Antibody Fv mutations tested against a CheY-like receiver domain

The target is the CheY chemotaxis protein, or a CheY-like receiver domain, from Paracoccus chinensis.

Target sequence: MTANPPLAALKGCRVLVVEDEFFQAKDLARALSEAGAVPVGPVPSFRDAVEALDRNDVIDAAVLDINLRGQMAYEVADVLASRGIPFLFATGYDPELLPEAHRDRPIYEKPFRMDYLLAGVASLCAQSAAKA

Starting antibody Fv (HC is the VH, LC the VL, each numbered sequentially): VH: QVQLQQSDAELVKPGASVKISCKASGYDFTNSIIHWAKQKPEQGLEWIGYINIKNGNIKYNEKFKGKATLTADKSSSTAYMQLNSLTSEDSAVYFCKRLSSKHWGQGTTLTVSS VL: DIQMTQSPASLSVSVGETVTITCRASENIRGLLAWYQQKQGKSPQLLVYAADLLADGVPSRFSGSGSGTQYSLKINSLQSEDFGSYYCQHSFTLPWTFGGGTRLEIK

Structure prediction before any mutation:
């Protein structure tokens, strides 16, 4: 475990969660909220992620599963990248399935420890705040 | 309940500058992104740029770099767009809007005339 | 820049008819497309976002569809209040360009 930004970076950070497994999505959203972040979603599909991106002015960071109901999350990742929104993958799938453009993103393989994932998200939130 | 109230119409001379305001109410301005658009009479809309109020990030359409400057004042919940070195081509209606696409300001008509 | 080609540029129709307006993007915009209605002298008002989701308060006679590069707005059983101008806009990569507009007029 390297020294990471304090979890205080999660406070007020609006985090889009794209995950189709209900209990995993709910657990992550709860953990984010308890750490002071503002979960957006969770949403289970690309279509719902697009809706969330259109209905929420600010999204500071995102957590994506690579596979959403048997479909790859490539198009969500493309949209996040195009908007400069930092994101990470939290997935049980092989990262080599990702297009080259997204292979350098942080990846948390399932099953993951929630405290490690929260530290990863805090790093994204710090990146987003530093862009000002 | 959400409102974006823009400043009044402006009549200005070529070469001058103008600063159009967009005062927000009914929502959390500090967690928002304000976009600006230009519409010439009987013509289409052009996207000018946005300002992220939360983190201060600003993006411009390359066409408007140097022409437009976007700022905001969190304490007054107001976004601003300054247009510089005005010419008759800048005569248009200018709108502010939220990223969410639901709410637009009423528009500010700018007339540049000698 | 992504070009949005909107057609037709104008359309003259009668109340009760069904109208379809199209937008073609020069590249895949991932369904990030909105439709706006604009009455003369007013600001645009959102009709459809995310290609096919109706904005709050918009009558169900409006519907959006499409994916990739091809998108449509359909107005079933046109009403007198539906005349005006219509614009599409993508929200994928910057700049977020608009279509050229469609003026819908009473025949």
């Amino acid at each position: 475990m390297t020294a990471n930004p304090p979890l205080a970076a999660l406070k007020g950070c609006r985090v889009l969660v794209v995950e189709d497994e209900f209990f995993q999505a709910k657990d992550l959203a709860r953990a984010l909220s308890e750490a002071g972040a503002v979960p957006v979603g969770p949403v289970p599909s690309f279509r719902d992620a697009v809706e969330a991106l259109d209905r929420n002015d600010v999204i500071d960071a995102a957590v994506l599963d690579i596979n959403l109901r048997g479909q790859m999350a490539y198009e969500v990742a493309d949209v996040l990248a195009s908007r400069g929104i930092p994101f990470l993958f939290a997935t049980g799938y092989d990262p080599e399935l990702l297009p080259e453009a997204h292979r350098d993103r942080p990846i948390y393989e399932k099953p993951f420890r929630m405290d490690y994932l929260l530290a990863g998200v805090a790093s994204l939130c710090a990146q987003s705040a530093a862009k000002a | 309940q959400v409102q974006l109230q823009q400043s009044d119409a402006e009549l200005v001379k070529p070469g001058a500058s103008v600063k159009i305001s967009c005062k927000a109410s009914g929502y959390d301005f500090t967690n928002s992104i304000i976009h600006w658009a230009k519409q010439k009479p009987e013509q289409g809309l052009e996207w000018i740029g946005y300002i992220n109020i939360k983190n201060g990030n600003i993006k411009y359409n390359e066409k408007f770099k140097g022409k437009a400057t976007l700022t905001a004042d969190k304490s007054s919940s107001t976004a601003y767009m300054q247009l510089n070195s005005l010419t008759s081509e800048d005569s248009a209606v200018y709108f502010c809007k939220r990223l969410s696409s639901k709410h637009w300001g009423q528009g500010t008509t700018l007339t540049v005339s000698s | 820049d992504i070009q949005m080609t909107q057609s037709p540029a104008s359309l003259s129709v009668s109340v009760g008819e069904t109208v379809t307006i199209t937008c073609r993007a020069s590249e895949n915009i991932r369904g990030l497309l909105a439709w706006y209605q604009q009455k003369q002298g007013k600001s645009p008002q959102l009709l459809v976002y995310a290609a096919d989701l109706l904005a709050d308060g918009v009558p169900s006679r409006f519907s959006g569809s499409g994916s990739g590069t091809q998108y449509s707005l359909k107005i079933n059983s046109l009403q007198s209040e539906d005349f005006g101008s219509y614009y599409c806009q993508h929200s994928f990569t910057l700049p977020w360009t608009f279509g050229g507009g469609t003026r819908l007029e009473i025949k």

The structures and binding outcomes described here were all computed by models; none was measured in an experiment.

Trial 1. After LC D52N, the predicted affinity for the target was higher than that of the starting design, and the mutation was carried forward. D52, in CDR-L2, had formed a salt bridge with target R47. N52 kept hold of the same arginine through a hydrogen bond, without the charge. The contacts alone do not explain why giving up a salt bridge should help.

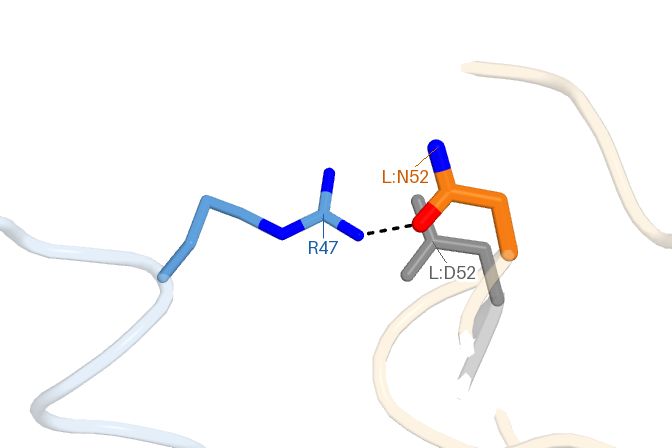
Close-up of LC D52N, with the old side chain in gray, the new one in orange and target R47 in blue. The close-ups each come from a single predicted structure, whose polar contacts are dashed; the discussion ignores those that don't recur across predictions.

Trial 2. With LC L53D, the complex was predicted to form about as readily as the running best, which stayed unchanged. L53, also in CDR-L2, had made only slight contact with target R47 and E51. D53 gained a salt bridge with R47 and packed against E51, which carries the same negative charge. Attraction to one residue was probably offset by repulsion from the other.

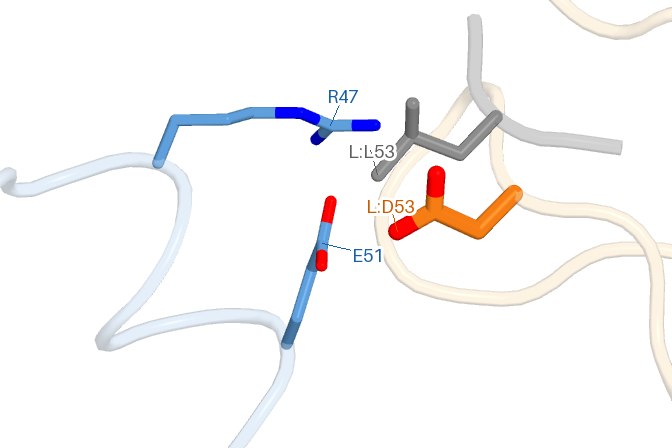
Close-up of LC L53D with target R47 and E51.

Trial 3. The LC L32N form of the binder was predicted to grip the target far less tightly, so it was dropped. L32, in CDR-L1, had packed against target V50 and V79. The model could not place the variant reliably, so no new contacts can be described. A likely reason for the drop is that asparagine, being polar, is a poor partner for two valines.

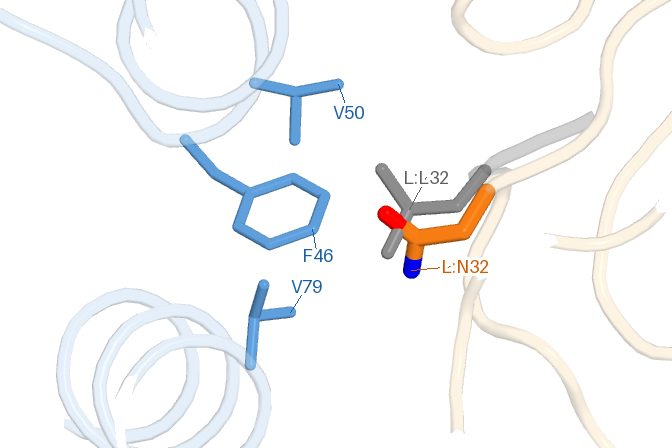
Close-up of LC L32N, laid onto the earlier design's pose, with target F46, V50 and V79.

Trial 4. LC T93N likely made the binder a looser one than the running best, and it was not kept. T93, in CDR-L3, had packed against target S82, whereas N93 made only slight contact there. On the other chain, HC S100 gained contacts with target N56 and D57, while HC L99 lost its packing against D57. The weakened contact at S82 may account for part of the loss.

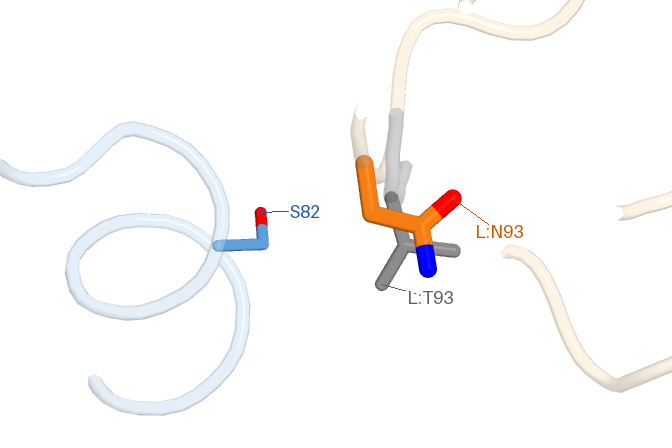
Close-up of LC T93N with target S82.

Trial 5. After HC L99Q, the predicted affinity for the target was higher, and the mutation joined the running best. L99, in CDR-H3, had packed against target D57. The side chain of Q99 instead hydrogen-bonded to the D57 backbone, and neighboring HC S100 gained a hydrogen bond to D57 as well. Glutamine can offer a polar partner here and leucine cannot, which probably helped.

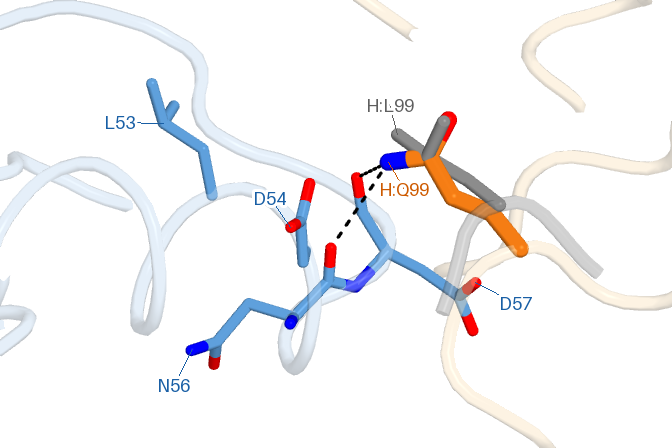
Close-up of HC L99Q with target L53, D54, N56 and D57.

Trial 6. With HC R98M, the complex was predicted to form about as readily as before, and the running best stood. R98, in CDR-H3, had packed against target D57 and formed a salt bridge with it. M98 had no lasting contact with the target, and HC S32 lost its packing against D57 too. The tie suggests that the R98 salt bridge adds little net binding in the model.

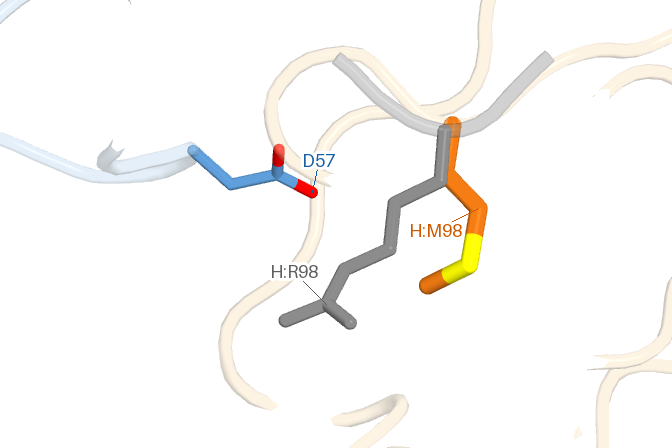
Close-up of HC R98M with target D57.

Trial 7. The HC N57H form was predicted to grip the target about as tightly as the running best, which was retained. N57, in CDR-H2, had made slight contact with target K131. The side chain of H57 hydrogen-bonded to the backbone of target A130, but LC Y49 lost its packing against target R55. The gain and the loss may simply have canceled.

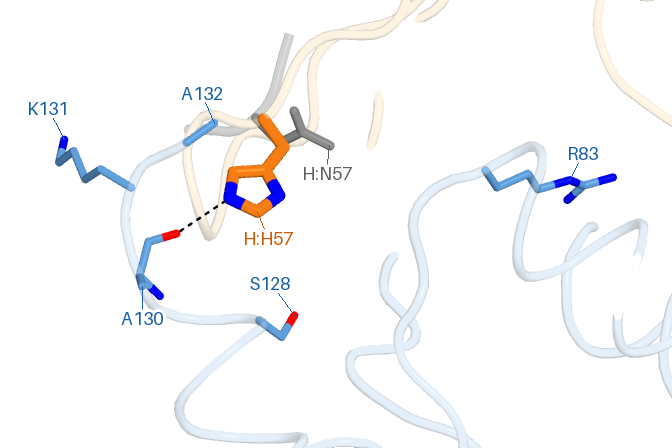
Close-up of HC N57H with target R83, S128, A130, K131 and A132.

Trial 8. HC K54Y and LC L32A, made together, likely gave a far looser binder than the running best, and neither was kept. K54, in CDR-H2, had formed a salt bridge with target D60, packed against V58 and D60, and hydrogen-bonded through its side chain to the G12 backbone. L32 had packed against V50 and V79. The model found no reliable placement for either new residue. Tyrosine lacks lysine's positive charge and alanine is smaller than leucine, so either change could be to blame.

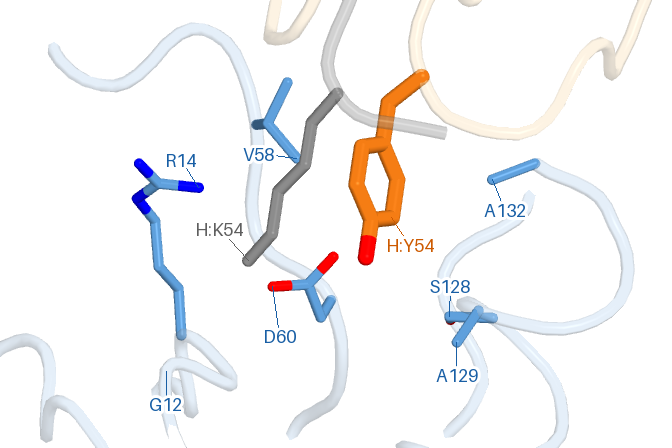
Close-up of HC K54Y with target G12, R14, V58, D60, S128, A129 and A132.

Trial 9. After HC N52V and S100R with LC L32V and Y49E, the predicted affinity was far lower, and all four were dropped. V52 lost N52's slight contact with target V58. R100 formed a salt bridge with target D57, and E49 formed one with R55. V32 packed against F46 and V50, no longer against V79. Elsewhere, HC S32 and I33 lost their packing against D57, and HC K54 lost its hydrogen bond to the G12 backbone. Those losses may have outweighed the new salt bridges, but the four mutations cannot be separated.

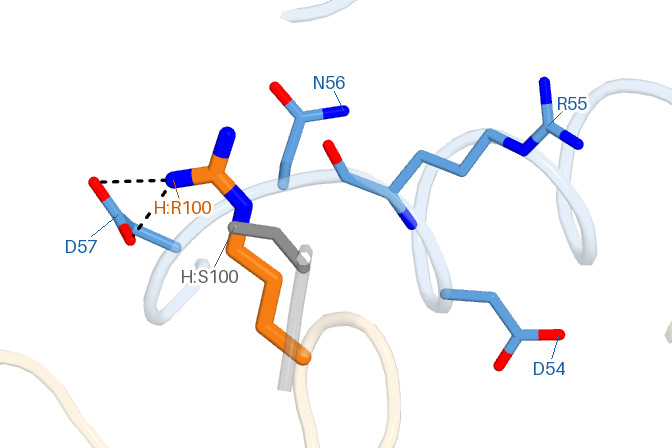
Close-up of HC S100R with target D54, R55, N56 and D57.

Trial 10. With LC R30L and A50G, the complex was predicted to form about as readily as the running best, which did not change. In CDR-L1, R30 had formed a salt bridge with target D78; L30 packed against F46 and E75 instead. In CDR-L2, A50 had made slight contact with R47, V50 and D54, and G50 formed a backbone hydrogen bond to R47. New packing may have made up for the lost charge pair.

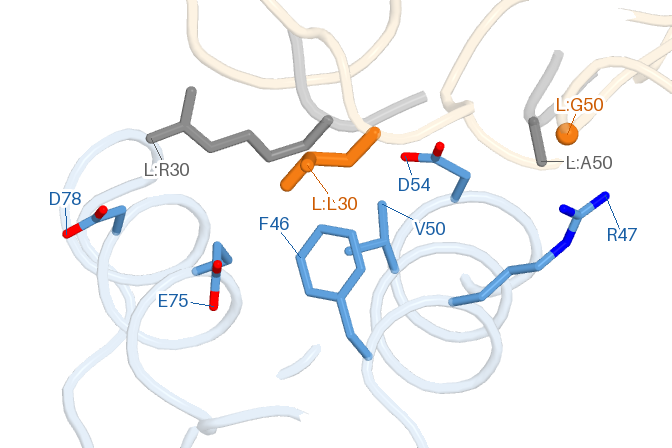
Close-up of LC R30L and A50G with target F46, R47, V50, D54, E75 and D78.

Trial 11. The HC S100A form was predicted to grip the target about as tightly as the running best, which was kept. S100, in CDR-H3, had bonded to target D57 through both its side chain and its backbone, and had packed against R55, N56 and D57. A100 kept the backbone hydrogen bond and the packing against D57. The serine hydroxyl therefore seems to add little in the model.

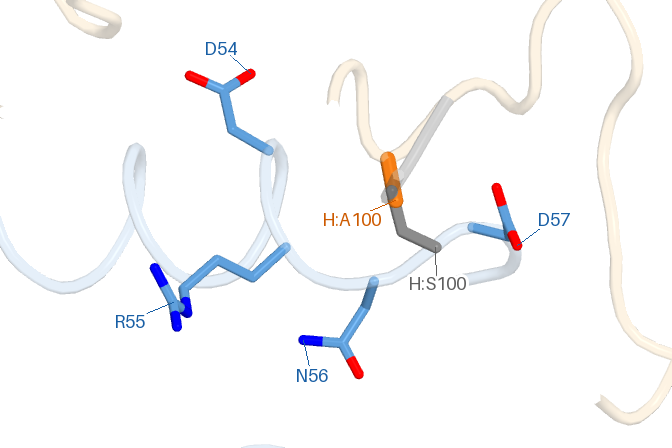
Close-up of HC S100A with target D54, R55, N56 and D57.

Trial 12. LC A50G alone likely made the binder neither tighter nor looser than the running best, which stayed in place. G50 again formed a backbone hydrogen bond to target R47. LC S91 gained a hydrogen bond to D54, while LC L32, L53 and W96 lost packing against V79, E51 and R83 respectively. These gains and losses probably balanced.

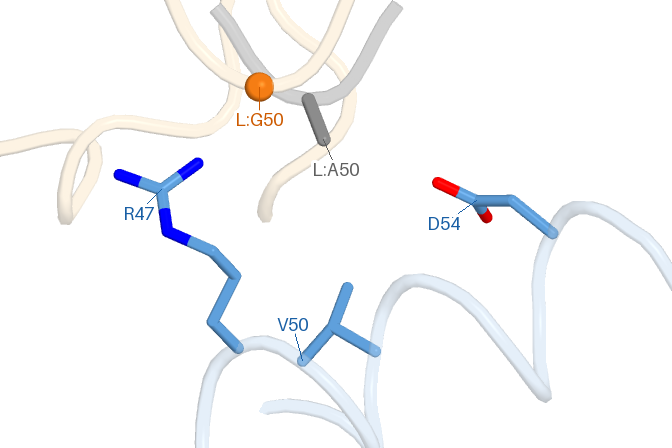
Close-up of LC A50G with target R47, V50 and D54.

Trial 13. After HC N57Q and LC T93I, the predicted affinity was higher, and both were carried forward. N57 had made slight contact with target K131; the side chain of Q57 hydrogen-bonded to the backbone of R83 and G84. T93 had made slight contact with S82, whereas I93 packed against D78, V79 and S82. The longer amide and the larger hydrophobic side chain may both have helped, but the pair was never split.

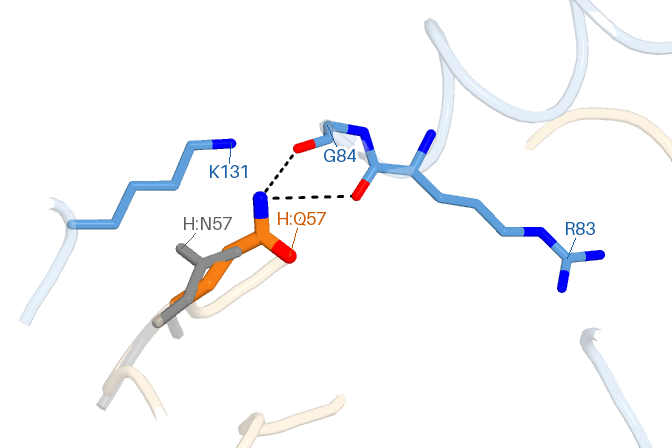
Close-up of HC N57Q with target R83, G84 and K131.

Trial 14. With LC R30Y, L32F, L53K and F92Y, the complex was predicted to form more readily, and all four joined the running best. Y30 kept R30's packing against target F46 and E75 but not its salt bridge with E75. F32 packed against V50, L53 and V79, where L32 had met F46 and V50. K53 formed a salt bridge with E51, which L53 had only lightly contacted. Y92 packed against E75, D78 and V79 and hydrogen-bonded to D78, where F92 had packed against F46 and V79. Better-matched charge and polarity at K53 and Y92 may have contributed, though no single mutation can be credited.

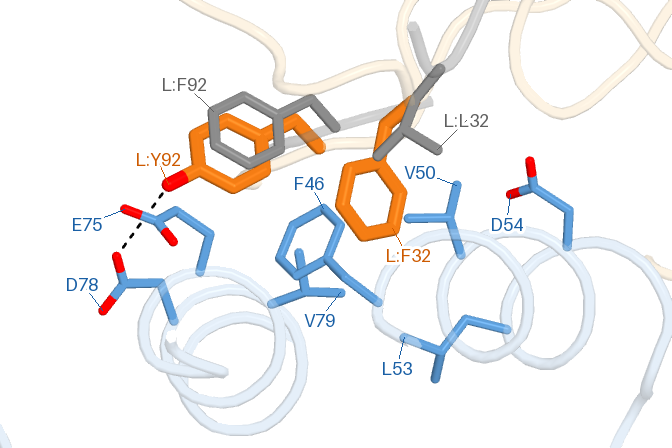
Close-up of LC L32F and F92Y with target F46, V50, L53, D54, E75, D78 and V79.

Trial 15. The LC F32I and S91R form was predicted to grip the target about as tightly as the running best, which was retained. I32 packed against target F46 and V50, losing L53 and V79. S91, in CDR-L3, had hydrogen-bonded to D54 and, through its backbone, to R83. R91 formed a salt bridge with D54 but brought its positive charge close to R83, so attraction and repulsion may have offset each other.

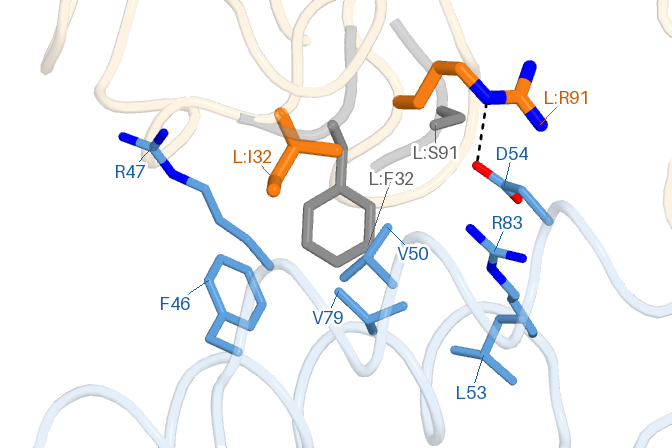
Close-up of LC F32I and S91R with target F46, R47, V50, L53, D54, V79 and R83.

Trial 16. LC S91N likely made the binder neither tighter nor looser than the running best, which again stood. N91 kept both of S91's hydrogen bonds, to target D54 and, through its backbone, to R83. That shared pattern probably explains the tie.

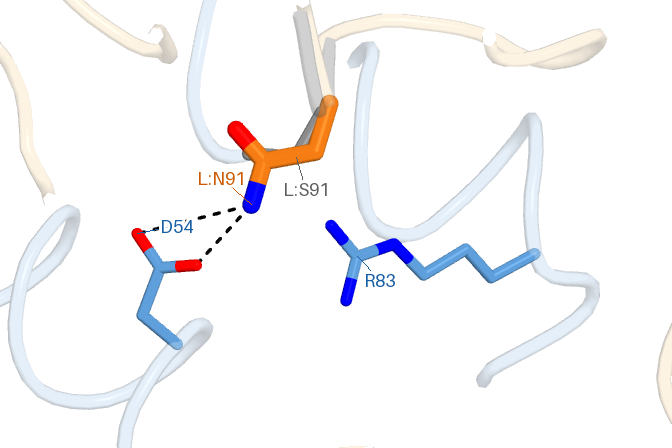
Close-up of LC S91N with target D54 and R83.

The overall best was therefore the design from trial 14, carrying HC N57Q and L99Q with LC R30Y, L32F, D52N, L53K, F92Y and T93I. Its predicted binding was far better than the starting design's.

Final sequence: VH: QVQLQQSDAELVKPGASVKISCKASGYDFTNSIIHWAKQKPEQGLEWIGYINIKNGQIKYNEKFKGKATLTADKSSSTAYMQLNSLTSEDSAVYFCKRQSSKHWGQGTTLTVSS VL: DIQMTQSPASLSVSVGETVTITCRASENIYGFLAWYQQKQGKSPQLLVYAANKLADGVPSRFSGSGSGTQYSLKINSLQSEDFGSYYCQHSYILPWTFGGGTRLEIK

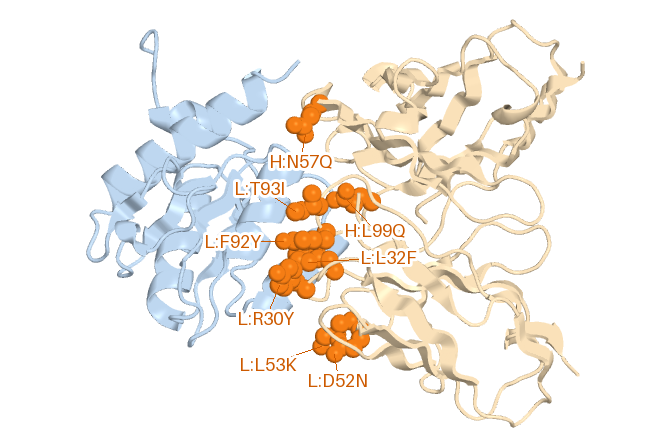
The whole final complex, with the target in pale blue, the binder in pale orange and the side chains that differ from the start shown as orange spheres.

What this target wants from a binder, as far as the predictions go, is a hydrophobic residue at LC 32, facing V50 and its neighbors. Leucine and phenylalanine served there, and isoleucine held level alongside S91R. Asparagine alone was far worse, and alanine and valine appeared only in combinations that fared far worse.

At LC 93 the predictions favor a side chain that packs near S82: asparagine was worse, while isoleucine came in with a gain shared with HC N57Q. At HC 99 they favor glutamine, which reaches the D57 backbone, and at LC 52 asparagine, which bonds to R47.

Lysine at HC 54 is best kept for its contact with D60, although its replacement was tested only alongside L32A. Lysine at LC 53, facing E51, and tyrosine at LC 92, facing D78, look sensible, but their gain came as part of a group of four.

HC 98, HC 100, LC 50 and LC 91 tolerated the single changes tried, so they look like less promising places to seek gains. The main things to avoid are polar residues at LC 32 and trusting a new salt bridge by itself, since several formed without any predicted improvement.